# Designing a nanobody against an anti-anti-sigma factor

The target is an anti-anti-sigma factor from Actinoplanes.

Target sequence: MPGSRLHVRSRHTWIGGFRIAVVQVSGDVDADGVQVLRAALLHALGRDAVVRCDLSGVGFFGAAGANTLAAAGLQAVEAGRRLELCGVHGVTRRVLVIAGLDRVLPIVE

Starting nanobody, numbered sequentially along the chain: DVQLVESGGGLVQPGGSLRLSCAASESISNIPISAWYRQGPGEQRELVAVILLGGFTYYADSVKGRFTISRDNAKNMVYLLMSNLRPEDTAVYYCNRNFGVPWGQGTQVTVSS

Structure prediction before any mutation:
């Protein structure tokens, strides 16, 4: 499909008694949908000390996605919070490496 | 550690332009994230603009269309070109790299009629 619409779903999980916000992303992360992702990440970072962005459901991922993750990561640091990535694969990993974000954002799993 | 020095601030009338500079103590060609922040009187520091290694850029909504971030790897410089300045843009402007780099002294931008 040329444009799987970006869908973002938030949930919580518990690790060692600590609550972690999980922002699950599916579909294409492009300029048209990326503001939904940005809003979800910033909302979660305003409520939770650790936010995990799950990219496992992402099809397309480009510059708009990389920029959004970088900006959210910078804002997390300003707030004393943590943004982590998981489900990083294929094209998503390649774009993160090109942008250098794999060296500065925690990727877990 | 990369040391950063901001410059280029000053007093400017509304509608005016300024170019801020951020000089790095070492090569920026391998620095994934370069960013400009600002802090107005009595306010929290806010992110203004970001540029990544791939040349990807991000702008806060309040400055989108008026500000341009760029980098010059040969000169180890990151720039913020500010156009159509407004009194609300009055702040101390800081540059920073990657998470956790200590803040510099910043450069004051004052927009007043």
């Amino acid at each position: 499909m040329p444009g799987s619409r970006l869908h973002v779903r938030s949930r919580h999980t518990w690790i060692g008694g600590f609550r972690i916000a999980v922002v699950q992303v599916s579909g294409d992360v492009d300029a048209d949908g990326v503001q939904v992702l940005r809003a979800a990440l910033l909302h979660a970072l305003g409520r939770d000390a650790v936010v995990r962005c799950d990219l496992s459901g992402v099809g397309f991922f480009g510059a708009a996605g990389a920029n959004t993750l970088a900006a959210a990561g910078l804002q997390a640091v300003e707030a004393g919070r943590r943004l982590e990535l998981c489900g990083v694969h294929g094209v998503t990993r390649r774009v993160l490496v090109i942008a250098g974000l794999d060296r500065v954002l925690p990727i877990v799993e | 550690d990369v040391q950063l020095v901001e410059s280029g601030g000053g007093l400017v009338q509304p509608g005016g332009s300024l170019r801020l500079s951020c000089a790095a103590s070492e090569s920026i060609s391998n620095i994934p994230i370069s960013a400009w922040y600002r802090q107005g009187p009595g306010e929290q520091r806010e992110l203004v603009a970001v540029i990544l290694l791939g040349g990807f850029t991000y702008y806060a909504d309040s400055v989108k269309g008026r500000f341009t971030i760029s980098r010059d790897n040969a000169k180890n410089m990151v720039y913020l070109l500010m156009s159509n300045l407004r009194p609300e843009d009055t702040a101390v402007y800081y540059c920073n790299r990657n998470f956790g780099v200590p803040w510099g002294q910043g450069t004051q931008v004052t927009v007043s009629s």

All structures and binding effects here are computed rather than measured.

## 1. I33L

What does I33L in CDR1 do to the starting design, our first reference? Predicted affinity hardly moves, so the reference stands. The binder's Ile33 rests against target Leu74, Leu101 and Val104, whereas leucine keeps only Leu74. That contact may be the one that matters most.

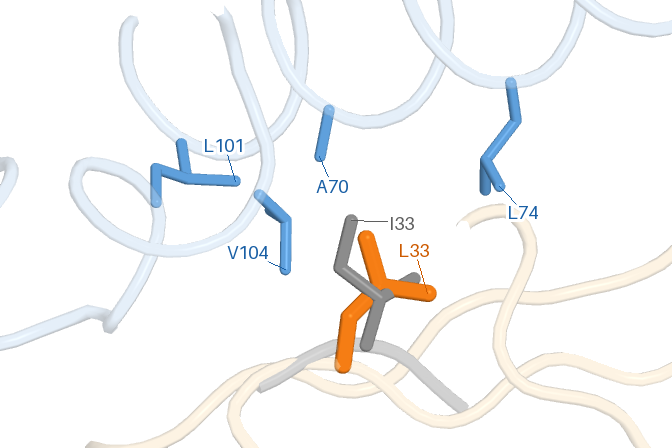
I33L beside target Leu74, Leu101 and Val104, with the old side chain gray, the new one orange and target residues blue. These views use one predicted model apiece and draw its polar contacts as dashes; the text counts only contacts that most of the models share.

## 2. F56Y+F99L

What if we combine F56Y in CDR2 with F99L in CDR3? Predicted affinity falls, and neither is kept. In the reference, binder Phe56 covers target Ala63, Ala66 and Ala99, while Phe99 meets target Gly73, Leu74, Val77, Val104 and Leu105. Both patches are nonpolar, but the variant has no reliable pose to show which suffers.

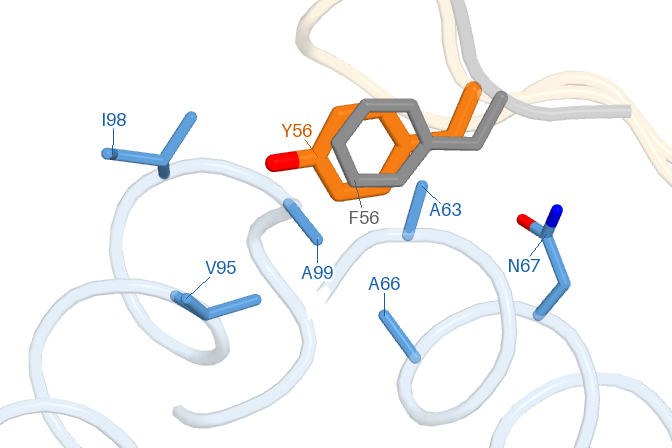
F56Y with target Ala63, Ala66 and Ala99.

## 3. I33Q+V101P

How does I33Q fare alongside V101P in CDR3? The pair lowers predicted affinity and is dropped. Glutamine brings a polar amide to the target's Leu74 patch. Binder Val101 has no stable target contact, though proline could reshape its loop. With the pose uncertain, either could be responsible.

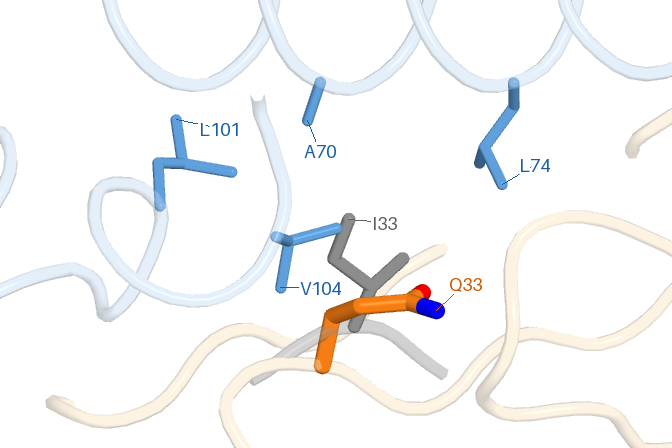
I33Q near target Leu74, Leu101 and Val104.

## 4. I33T+F99L

And I33T together with F99L? Predicted affinity falls, leaving the reference unchanged. Both mutations shrink side chains that share target Leu74 and Val104, and threonine adds a hydroxyl. Thinner hydrophobic cover is a plausible cause, but no dependable pose confirms it.

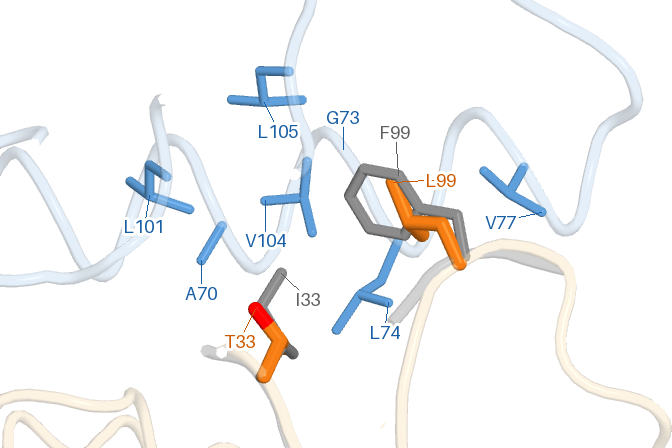
F99L and I33T around target Leu74, Val77, Val104 and Leu105.

## 5. Y58E

What follows from Y58E in CDR2? A fall in predicted affinity, so tyrosine stays. The binder's ring lies against target Asn67 and Ala71. The variant's placement is uncertain, but a charged, flexible glutamate is probably a poor substitute for that broad, flat surface.

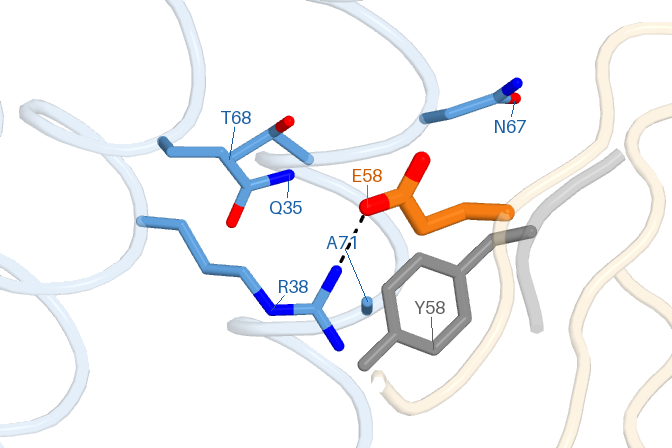
Y58E near target Arg38, Asn67 and Ala71.

## 6. F56M+G100I

What about F56M with G100I in CDR3? Predicted affinity drops, and both are discarded. Methionine removes the ring from the target's alanine patch, while isoleucine adds bulk where binder Gly100 only grazes target Val77. Lost packing and a strained loop are both possible, and the pose is too uncertain to decide.

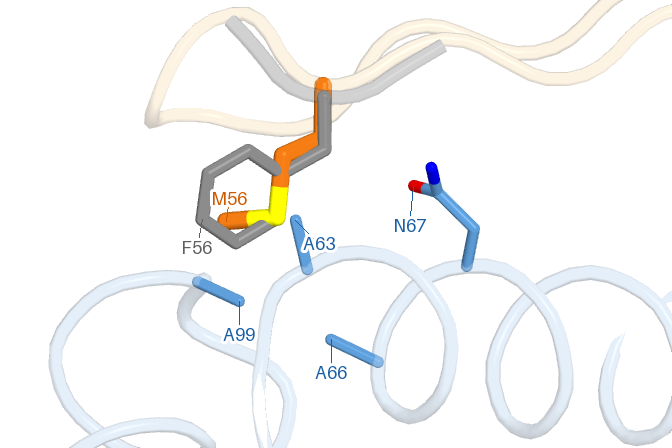
F56M facing target Ala63, Ala66 and Ala99.

## 7. Y58R+F99L

Where does Y58R+F99L take us? Predicted affinity falls, so we keep the reference. Arginine replaces the ring beside target Asn67 and Ala71, and leucine offers less surface to the Leu74 patch. No convincing pose emerges. F99L has appeared only in pairs, so its own effect is unknown.

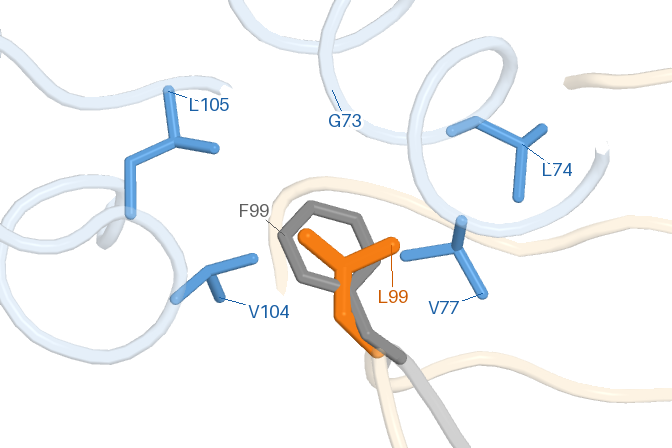
F99L among target Gly73, Leu74, Val77, Val104 and Leu105.

## 8. L52M

What happens with L52M in CDR2? Predicted affinity rises, and this variant becomes the reference. Like leucine, methionine touches target Ala70, Ala99 and Leu101, but it trades Ala66 for Asn67. Its longer, unbranched chain probably settles more easily between the target's helices.

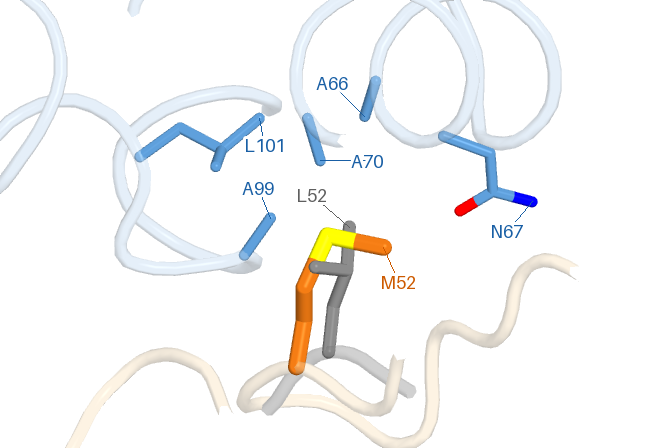
L52M with target Ala66, Asn67, Ala70, Ala99 and Leu101.

## 9. F56D

How does the new reference respond to F56D? Predicted affinity falls sharply, and phenylalanine stays. Its ring covers target Ala63, Ala66, Val95 and Ala99, none of which can compensate a charge. The variant has no trustworthy pose, but burying aspartate here would likely be costly.

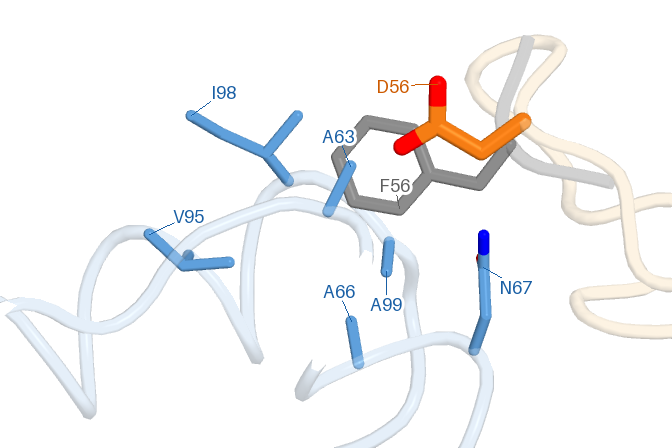
F56D laid onto the earlier design's pose, near target Ala63, Ala66, Val95 and Ala99.

## 10. T57Y

What does T57Y in CDR2 change? Predicted affinity holds about level, and the mutation is not kept. Both threonine and tyrosine hydrogen-bond to target Asn67 through the binder's backbone, an interaction that needs no particular side chain.

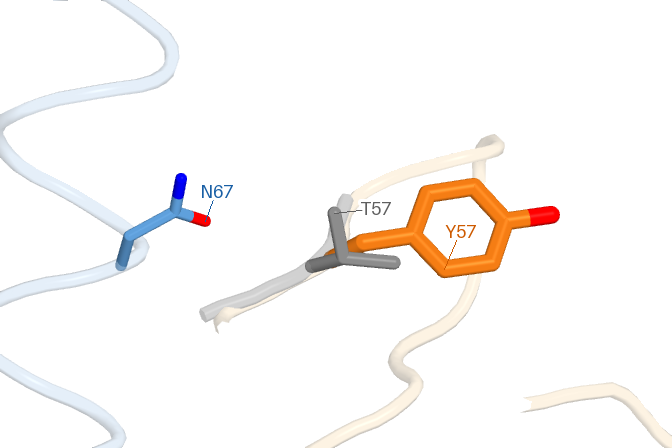
T57Y beside target Asn67.

## 11. G54H+F99M

What comes of G54H in CDR2 plus F99M? Predicted affinity goes up, and both enter the reference. Binder Gly54 only brushes target Ile98, whereas histidine presses against it and hydrogen-bonds to its backbone. Binder Phe56 now reaches Ile98 too. Met99 keeps phenylalanine's contacts with target Gly73, Leu74, Val104 and Leu105, but loses Val77. The new hydrogen bond is an appealing explanation, yet neither mutation is tested alone.

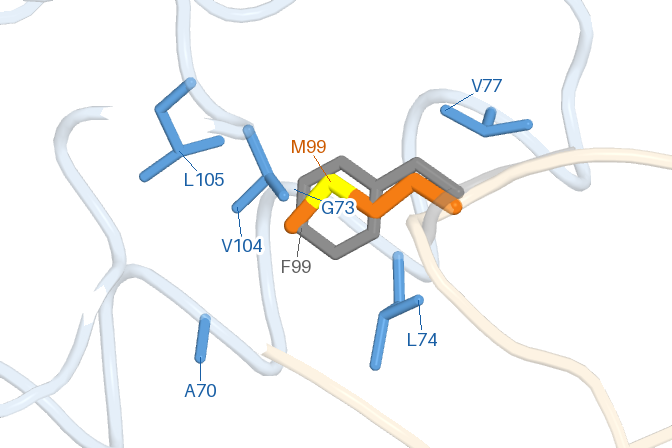
F99M with target Gly73, Leu74, Val77, Val104 and Leu105.

## 12. N30I+N98S

Now, what of N30I in CDR1 with N98S in CDR3? Predicted affinity falls steeply, and both are dropped. Binder Asn30 makes a backbone hydrogen bond to target Arg103, and Asn98 lightly touches target Val104. Either asparagine might help shape its loop, but without a credible pose the cause remains open.

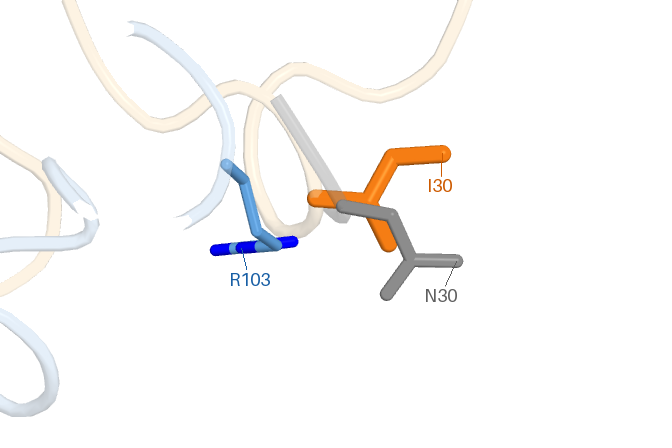
N30I beside target Arg103.

## 13. M52I

What if the mutation is M52I? The fall in predicted affinity is large, so methionine remains. Isoleucine keeps target Ala99 and picks up Ala66, but loses Asn67, Ala70 and Leu101. Binder Leu53 also loses its backbone hydrogen bond with target Ala99 and its contact with target Gly100. Further off, binder Leu47 shifts from target Leu74 to Gln75, and Ile33 gains target Leu101. Since leucine is tolerated at position 52, branching next to the backbone may be what unsettles the interface.

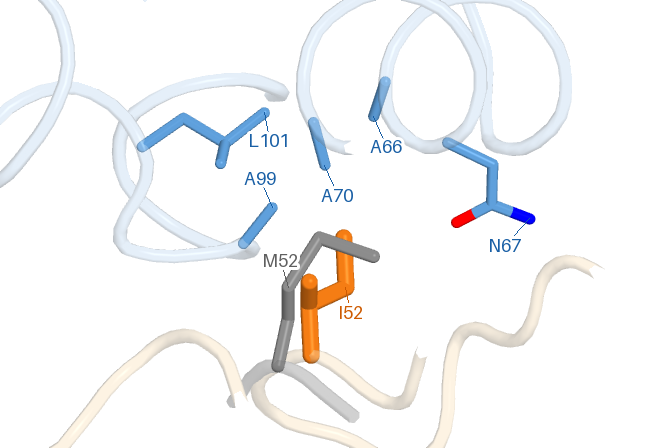
M52I with target Ala66, Asn67, Ala70, Ala99 and Leu101.

## 14. I33F

How does I33F compare? Predicted affinity falls a long way, and isoleucine is retained. In the reference it sits against target Leu74 and Val104. The variant's pose is unresolved, but given leucine's neutral result, a rigid ring may simply be too bulky.

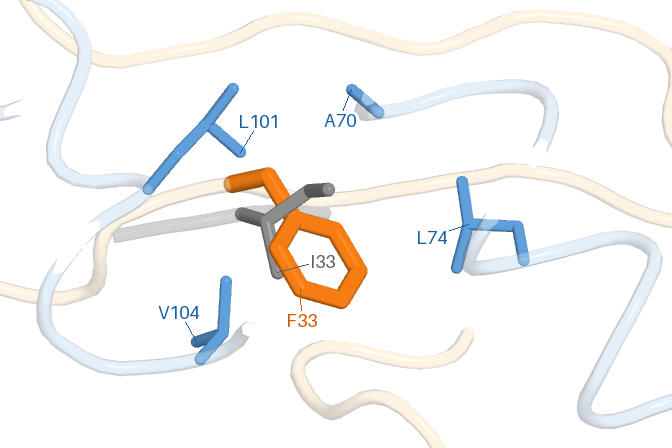
I33F near target Leu74, Leu101 and Val104.

## 15. F56Y

What does F56Y do by itself? It lowers predicted affinity and is set aside. Tyrosine touches the same target residues as phenylalanine: Ala63, Ala66, Val95, Ile98 and Ala99. Binder Ala35 even gains a contact with target Leu74, and Tyr37 a hydrogen bond to its backbone. These contacts do not explain the fall, though the added hydroxyl may be poorly accommodated among nonpolar neighbours.

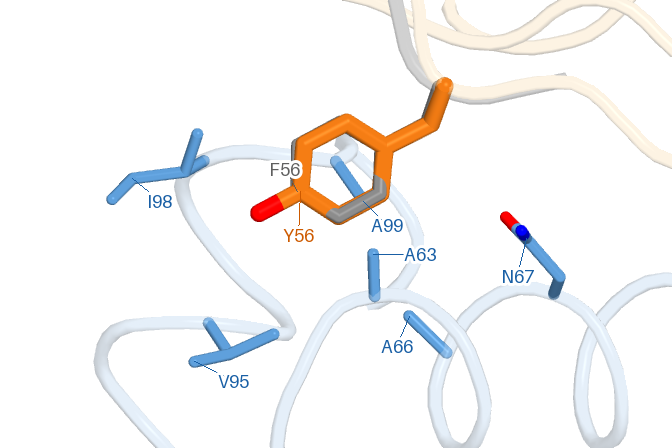
F56Y with target Ala63, Ala66, Val95, Ile98 and Ala99.

## 16. T57H

And what is the effect of T57H? Predicted affinity rises, making this the reference. Histidine keeps the backbone hydrogen bond to target Asn67 that threonine and tyrosine also make. With no new contact, the gain is unexplained.

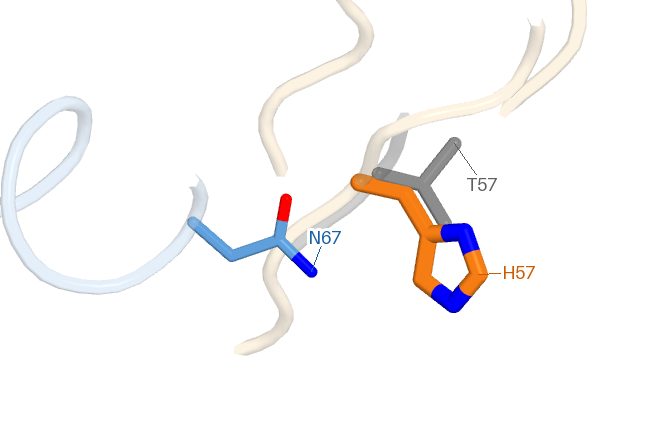
T57H beside target Asn67.

## 17. P32A

What does P32A in CDR1 bring? A rise in predicted affinity, and the mutation is kept. Alanine touches target Gly100 and Arg103 just as proline does, while binder Met99 gains target Val77. Removing proline's ring may let the loops settle differently.

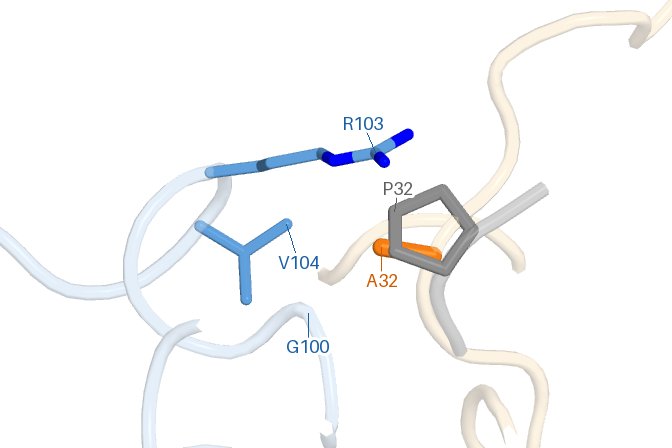
P32A with target Gly100, Arg103 and Val104.

## What this target wants

The best design carries P32A+L52M+G54H+T57H+F99M. Its predicted affinity is far above the start's, and its interface is modelled with confidence.

Final sequence: DVQLVESGGGLVQPGGSLRLSCAASESISNIAISAWYRQGPGEQRELVAVIMLHGFHYYADSVKGRFTISRDNAKNMVYLLMSNLRPEDTAVYYCNRNMGVPWGQGTQVTVSS

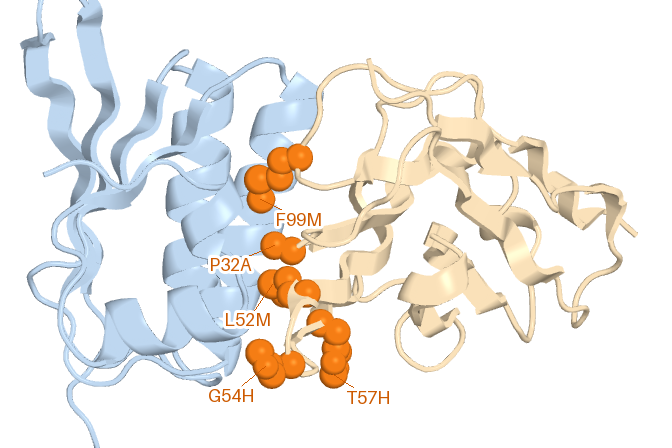
The final complex, with the target pale blue, the binder pale orange and the side chains that differ from the start as orange spheres.

The predictions favor nonpolar side chains shaped to fit the target's helices. Target Leu74 is a hub, surrounded by binder Ile33, Ala35, Tyr37, Leu47, Val50 and Met99. Position 33 suits isoleucine or leucine, and its neighbour 32 prefers alanine to proline. In CDR2, position 52 favors flexible methionine, and 56 favors phenylalanine over the target's Ala63, Ala66, Val95, Ile98 and Ala99. Histidine at 54 and methionine at 99 are supported only as a pair.

Hydrogen bonds complete the modelled interface: binder Leu53, His54 and Tyr37 bond to the backbone of target Ala99, Ile98 and Leu74, respectively. Binder His57, the best residue tried there, bonds through its backbone to target Asn67, and Tyr58 bonds to target Arg38.

The predictions argue against aspartate or tyrosine at binder position 56, isoleucine at 52, phenylalanine at 33, glutamate at 58, and the combination N30I+N98S.